# Fitting a minibinder to a transcriptional repressor

How does a small protein grip a surface where greasy and charged groups sit side by side? This site, on a transcriptional repressor from unclassified *Candidatus* Epulonipiscium, presents leucine and tyrosine among acidic, basic and neutral polar side chains. Covering nonpolar groups is generally favorable, but polar groups stripped of water need new partners.

All structures and binding effects here are computed, not measured.

Target sequence: MAYNTKNRQQLLEIIKSQKDRYIAIDEIHAALEKQNIKMSLSTIYRYIDYLQEENLVSQYIDVNDKKSYFRYIGDNPDCKQHLHLKCTQCGITIHLPPDTLNQDNIQDFKIEYNSSIINGICKNCQ

Starting minibinder, 86 residues: QGLDLDFENLDEEELAKVIKAFREGKKDFTAEEFYKAQDVLFKEMPLKNEESAKNYMYELVKKEGVSAAMKVLAEFYDDYVEEKAQ

Computed backbone of the complex, before any changes:
Amino acid sequence: MAYNTKNRQQLLEIIKSQKDRYIAIDEIHAALEKQNIKMSLSTIYRYIDYLQEENLVSQYIDVNDKKSYFRYIGDNPDCKQHLHLKCTQCGITIHLPPDTLNQDNIQDFKIEYNSSIINGICKNCQ
Amino acid sequence: QGLDLDFENLDEEELAKVIKAFREGKKDFTAEEFYKAQDVLFKEMPLKNEESAKNYMYELVKKEGVSAAMKVLAEFYDDYVEEKAQ
Repeated sequence: MAYNTKNRQQLLEIIKSQKDRYIAIDEIHAALEKQNIKMSLSTIYRYIDYLQEENLVSQYIDVNDKKSYFRYIGDNPDCKQHLHLKCTQCGITIHLPPDTLNQDNIQDFKIEYNSSIINGICKNCQ
Repeated sequence: QGLDLDFENLDEEELAKVIKAFREGKKDFTAEEFYKAQDVLFKEMPLKNEESAKNYMYELVKKEGVSAAMKVLAEFYDDYVEEKAQ
């Protein structure tokens, strides 16, 4: 079965349109429905697995709501080795640029990037 | 008939009977029976984001009931069957 069907390409475009923001599965599903594309949850998850295997999408798992969030990374896998900032007021999530702090070994901890986030309040919500 | 389901020794063959019974409307499933069927399916179907899918269906059970979650599980089962037939 080809993983590059027209509907699957639109799923990828939805993720890419978020740019530097992460999007959850239920948001992807809702976006597809707004475009009159009916795609089962199973198909969405299987295509996301494919996109991750191809290093086109990175994952973050929010420990509070236990949702998986996805972001387009193209051929730049270094992006999934950065910590992320999340505004607890509006939900905006951005990656912390690598020059902001040494993210590799903080206090001799091995950082688990796919399950770590720095919560705060963005400038607009202050 | 397909209503003699063994949830204590549930395997891939028995899972097929569970899905058939659900689709034919011949049994109302408990949450425990749903989770047993879910565990068998994901044991047979490798999914990188398995825990996310399980959590999604767990929330469905809580918010919309077991039947809604069973519909989603049956869709995963269909994909598994289609992939295995390749």

Each step mutates the baseline, the best binder so far. Mutated positions always belong to the binder, and target residues are identified as such.

## Step 1: Asn49Asp

Loop residue Asn49 hydrogen-bonds to target Asp49, Gln52 and Gln59 and rests against target Tyr45 and Phe70. With aspartate, predicted binding is weaker, and the baseline stays. The variant cannot be placed reliably, plausibly because an acid lacks the amide's hydrogen-bond donor and repels target Asp49.

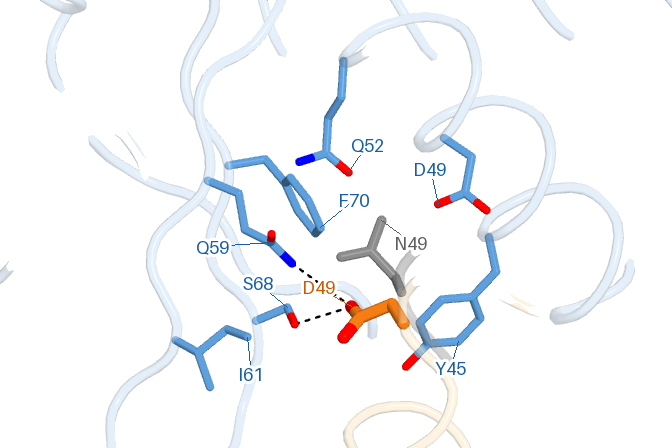
Asn49Asp, with the old side chain gray, the new one orange, and target residues including Asp49, Gln52 and Gln59 blue. Here and below, any dashes link polar atoms that lie close in one sampled model; the text follows the consensus of the predictions, so the two can differ.

## Step 2: Glu83Arg

Glu83, in helix 4, forms a salt bridge with target Arg46. Reversing the charge leaves predicted binding about the same, and glutamate stays. The new arginine touches target Arg46 despite their like charges, suggesting that the bridge contributes little or that packing offsets its loss.

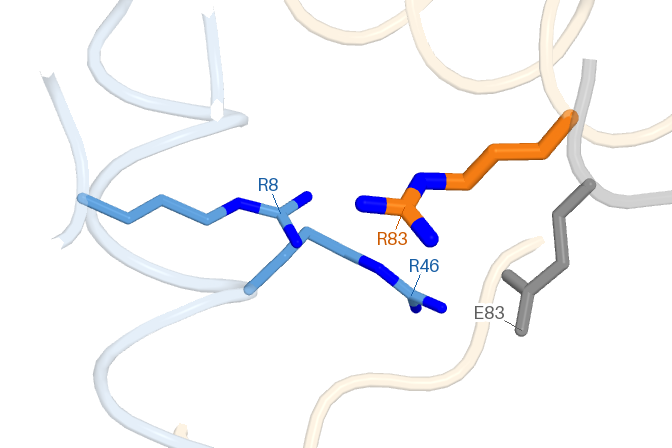
Glu83Arg with target Arg8 and Arg46.

## Step 3: Phe76Leu

Phe76, also in helix 4, lies against target Leu41, Ser42 and Tyr45. Leucine makes predicted binding much weaker and is discarded. No dependable model of the complex emerges to show why.

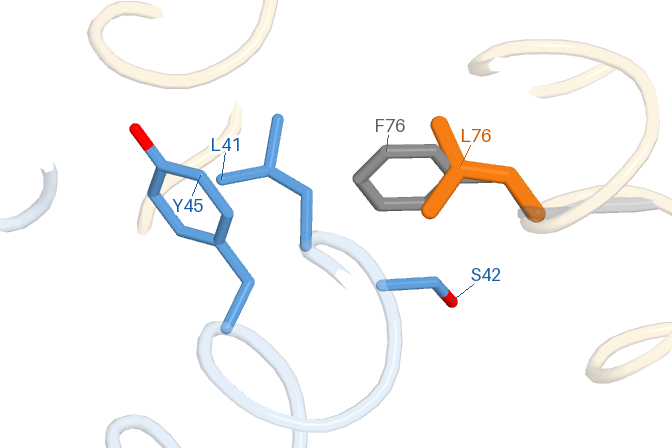
Phe76Leu laid onto the baseline's pose, with target Leu41, Ser42 and Tyr45.

## Step 4: Lys48Ile

Loop residue Lys48 touches target Asp49 and Gln52, with a backbone hydrogen bond to the former. Predicted binding is stronger with isoleucine, which joins the baseline.

Ile48 keeps the backbone bond and contacts target Asp49 and Glu53. Elsewhere, binder Tyr56 gains contact with target Ile25, while binder Leu47 loses target Arg46. The branched side chain may help settle the loop.

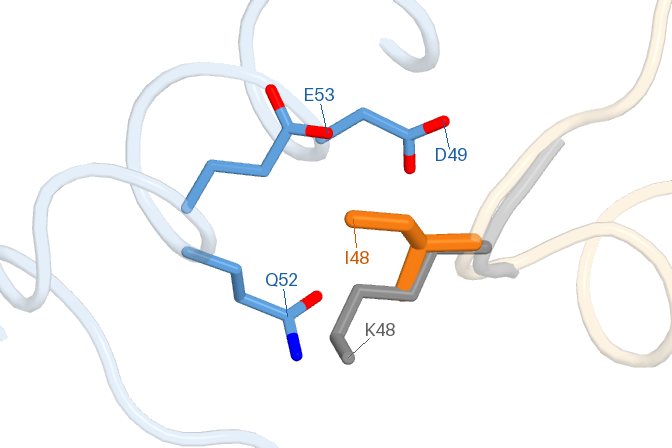
Lys48Ile with target Asp49, Gln52 and Glu53.

## Step 5: Leu47Phe

In the new baseline, Leu47 of the loop leans on target Asp49. Phenylalanine gives much weaker predicted binding, so leucine remains. The variant's placement is uncertain; perhaps the rigid ring is too bulky here.

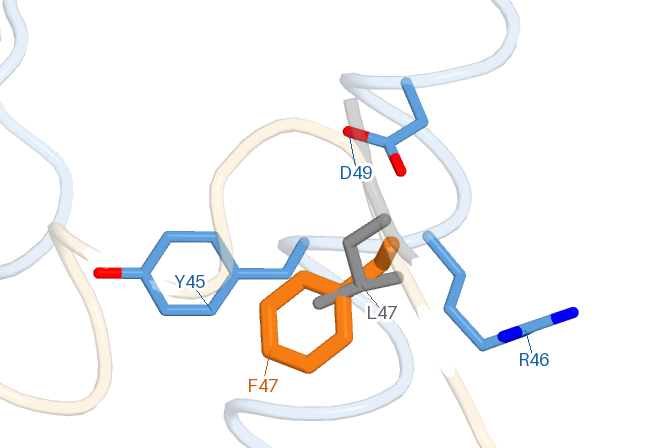
Leu47Phe with target Tyr45, Arg46 and Asp49.

## Step 6: Ala53Met

Ala53, in helix 3, touches target Tyr45. Predicted binding weakens with methionine, leaving the baseline unchanged.

Met53 still meets that tyrosine, but binder Ser52 loses its packing and backbone hydrogen bond there, and binder Tyr56 loses target Ile25. The longer side chain seems to disturb its present neighbors.

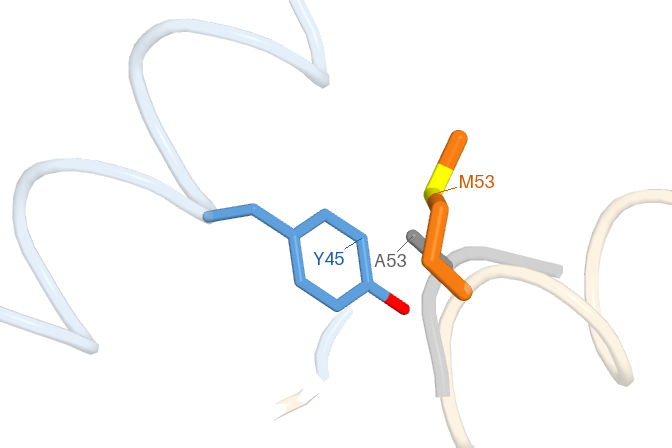
Ala53Met with target Tyr45.

## Step 7: Ser52Asp and Ala53Met

Ser52, in helix 3, hydrogen-bonds to target Tyr45 and Ser68, and both it and Ala53 rest against that tyrosine. Together the mutations strengthen predicted binding, and both are carried forward.

Asp52 hydrogen-bonds to target Tyr45 and the backbone of target Ser68, while Met53 touches the tyrosine. Binder Asn49 gains a bond to target Ser68 but loses its backbone bond to target Asp49 and its contact with target Phe70. Only Asp52 separates this variant from step 6, so it makes the difference when methionine is present, possibly by anchoring the helix to the target's backbone.

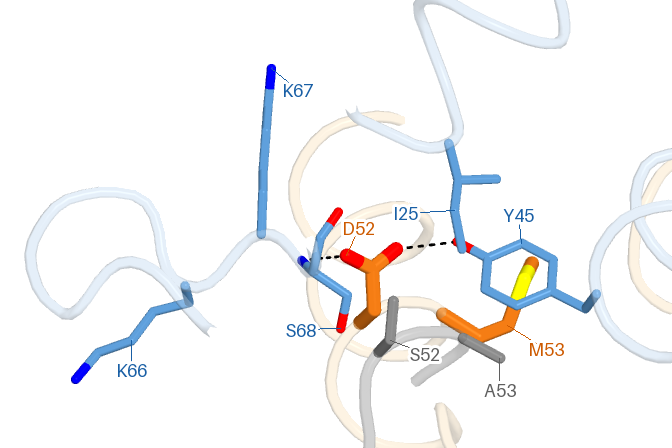
Ser52Asp and Ala53Met with target residues including Tyr45, Lys66, Lys67 and Ser68.

## Step 8: Phe76Leu

Phe76 now contacts target Leu41 and Ser42. On this baseline too, predicted binding is much weaker with leucine, and the mutation is dropped. Leu76 reaches only target Ser42. Binder Met53 picks up target Leu41, while binder Met45 loses target Arg46, hinting at a wider shift.

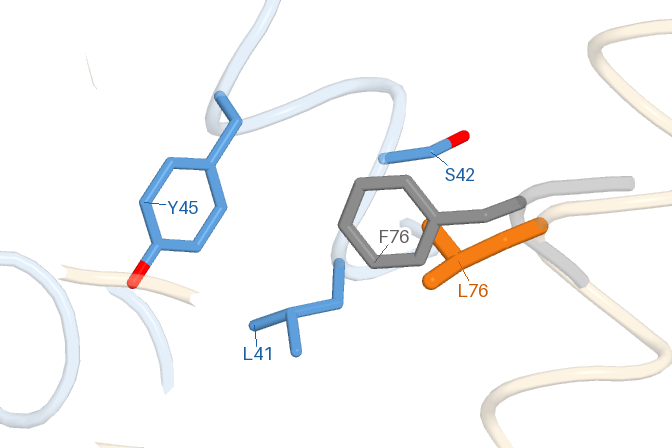
Phe76Leu with target Leu41, Ser42 and Tyr45.

## Step 9: Phe76Thr

The same phenylalanine, against target Leu41 and Ser42, becomes a small, polar threonine. Predicted binding is stronger, and this becomes the baseline.

Thr76 touches only target Ser42, just as leucine does, so its own contacts do not explain the difference. The gain may lie in the loop: binder Leu47 regains target Arg46, and binder Asn49 recovers target Phe70 and its backbone bond to target Asp49, giving up target Ser68.

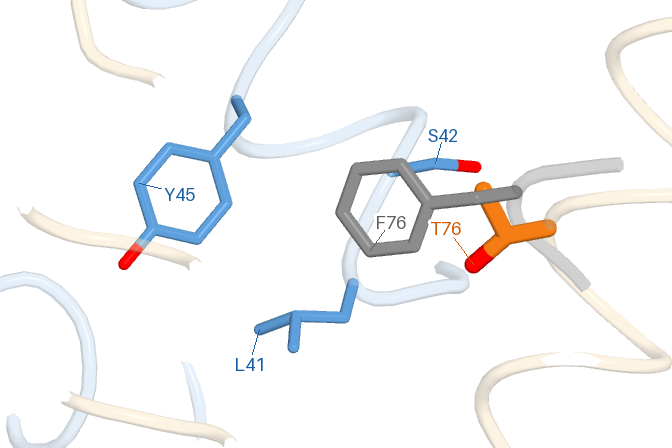
Phe76Thr with target Leu41, Ser42 and Tyr45.

## Step 10: Met53Ala

Met53 now spans target Leu41 and Tyr45. Returning to alanine weakens predicted binding, so methionine stays. Alanine reaches only the tyrosine. The contrast with step 6 suggests that methionine's length pays off in this setting, with Asp52 and Thr76, by covering target Leu41.

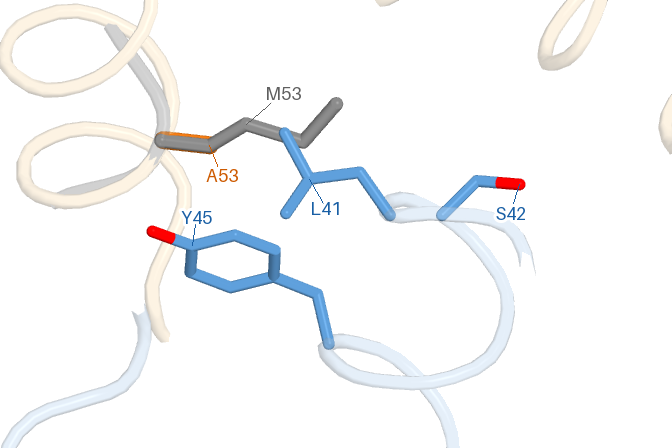
Met53Ala with target Leu41, Ser42 and Tyr45.

## Step 11: Asn49Glu

Asn49 hydrogen-bonds to target Asp49, Gln52 and Gln59, as at the start. Predicted binding is much weaker with glutamate, and asparagine is retained. No trustworthy pose results. Both acids tried here fare poorly, consistent with repulsion by target Asp49, and glutamate's extra length may add crowding.

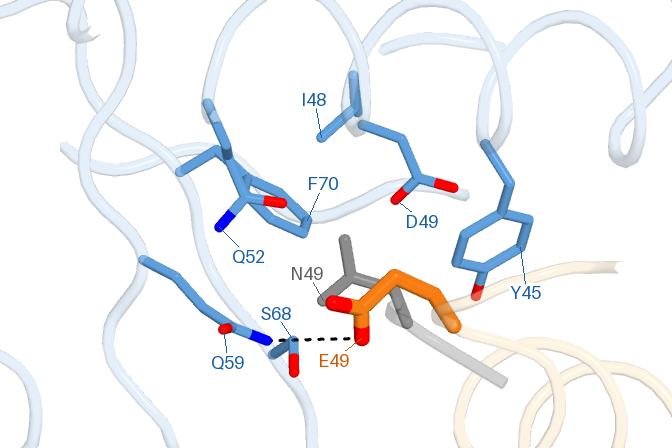
Asn49Glu with target residues including Asp49, Gln52, Gln59 and Phe70.

## Step 12: Glu83Lys

Glu83 now only grazes target Arg46. Lysine yields weaker predicted binding and is not kept. It puts positive charge near that arginine, while binder Asp52 gains a bond to target Ser68. Repulsion may contribute, without the packing that could have offset it in step 2, though the baselines differ.

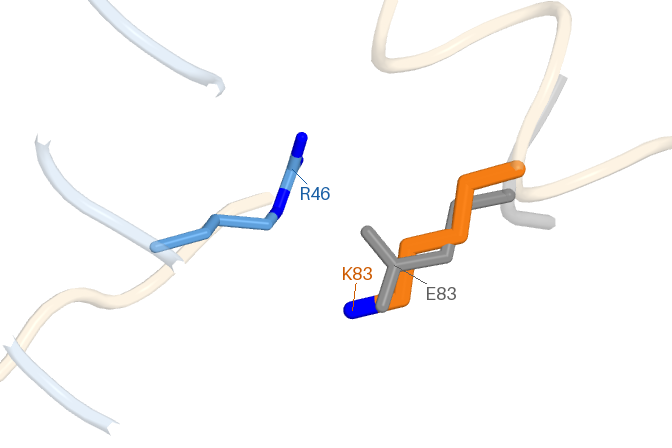
Glu83Lys with target Arg46.

## Step 13: Asp52Ile

Asp52 hydrogen-bonds to target Tyr45 and the backbone of target Ser68. With isoleucine, predicted binding becomes much weaker, and the baseline holds. The bound arrangement is unresolved, but a hydrocarbon side chain cannot make these bonds, which probably explains the loss.

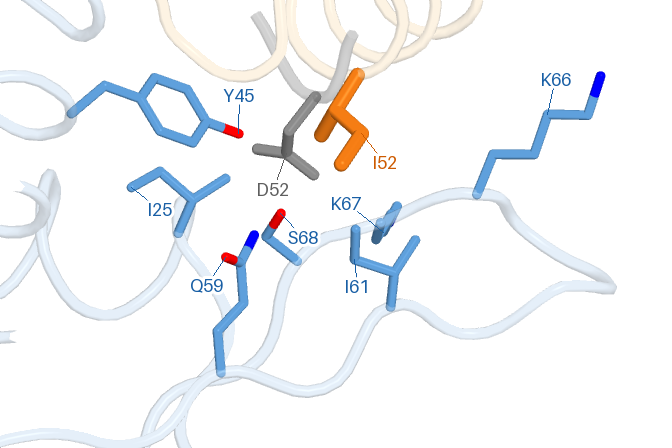
Asp52Ile with target residues including Tyr45, Lys66, Lys67 and Ser68.

## Step 14: Leu47Ser and Asp52Glu

Leu47 sits against target Tyr45 and Arg46, while Asp52 links target Tyr45 and Ser68. The pair makes predicted binding much weaker and is set aside. The model finds no convincing placement. Serine may sacrifice nonpolar contact and glutamate may overshoot its partners, but their effects cannot be separated.

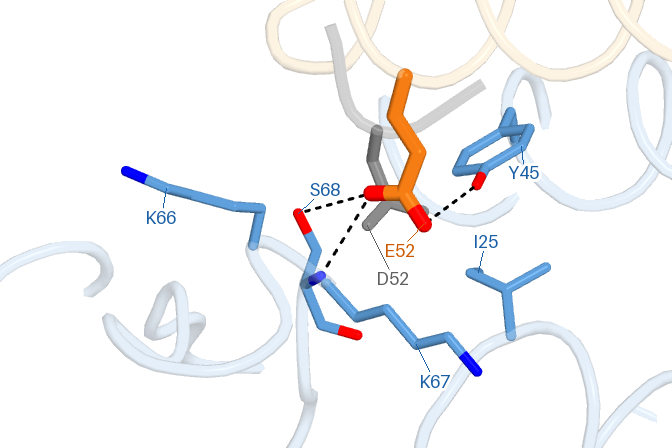
Asp52Glu with target residues including Tyr45 and Ser68.

## Step 15: Ile48Arg and Met57Leu

Ile48 contacts target Asp49 and Glu53, while Met57 in helix 3 just brushes target Leu41. Predicted binding is essentially unchanged, and neither mutation is adopted.

Arg48 preserves the backbone bond to target Asp49 and trades target Glu53 for Gln52; Leu57 remains peripheral. Unless the two effects cancel, position 48 does not strictly need a hydrophobic side chain.

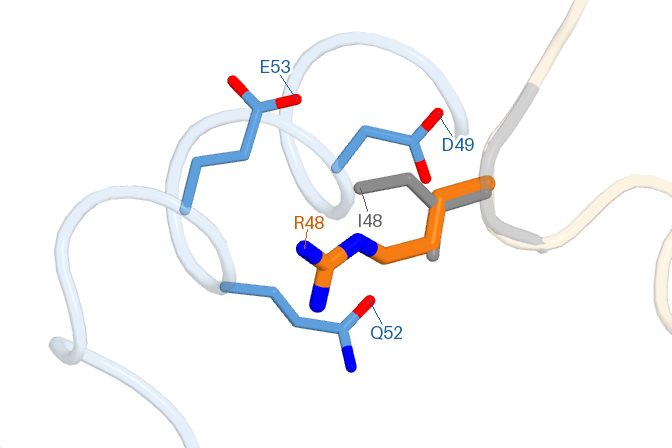
Ile48Arg with target Asp49, Gln52 and Glu53.

## Step 16: Ile48Lys and Asp52Ser

Ile48, against target Asp49 and Glu53, and Asp52, bonded to target Tyr45 and Ser68, revert to their starting residues. Much weaker predicted binding follows, so the baseline stands.

Lys48 lacks the contact with target Glu53, and Ser52 bonds to target Tyr45 and Ser68 but misses the latter's backbone. Binder Asn49 loses target Phe70, although binder Tyr56 gains target Ile25. The result agrees with steps 4 and 7 without showing each reversion's share.

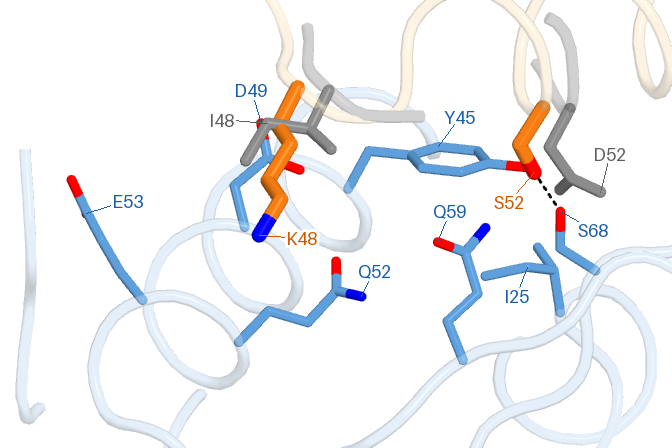
Ile48Lys and Asp52Ser with target residues including Tyr45, Asp49, Glu53 and Ser68.

## What this target wants from a binder

The best design comes from step 9 and carries Lys48Ile, Ser52Asp, Ala53Met and Phe76Thr. Its predicted binding is much stronger than the starting design's, and its interface is modelled with confidence.

Final sequence: QGLDLDFENLDEEELAKVIKAFREGKKDFTAEEFYKAQDVLFKEMPLINEEDMKNYMYELVKKEGVSAAMKVLAETYDDYVEEKAQ

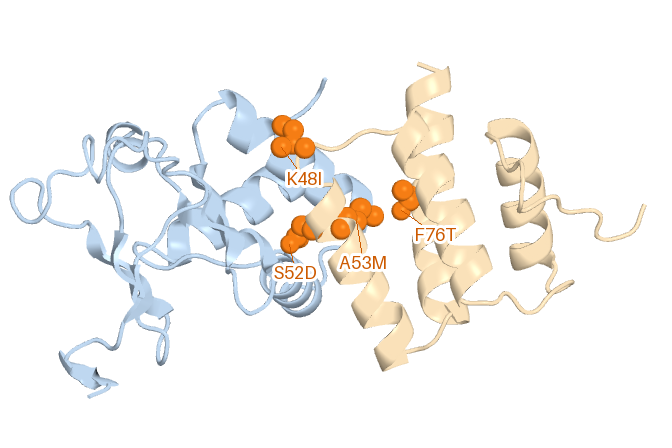
The final complex, with the target pale blue, the binder pale orange and side chains that differ from the start as orange spheres.

The predictions favor two short polar side chains at the heart of the interface. A neutral asparagine at binder position 49 bonds to target Asp49, Gln52 and Gln59, and an aspartate at position 52 links target Tyr45 to the backbone of target Ser68.

Around them, they favor binder Leu47 against target Tyr45 and Arg46, and isoleucine over lysine at position 48, where arginine may also serve. Methionine at position 53 covers target Leu41 and Tyr45, but is unfavorable in the earlier design with Ser52. At position 76, beside target Ser42, threonine does best of the residues tried. Binder Tyr56 and Val72 also cover target Leu41, and binder Asp79 bonds to target Ser40 and Ser42, though their importance is untested.

The predictions disfavor acids at binder position 49, isoleucine at 52, phenylalanine at 47, leucine at 76 and lysine at 83.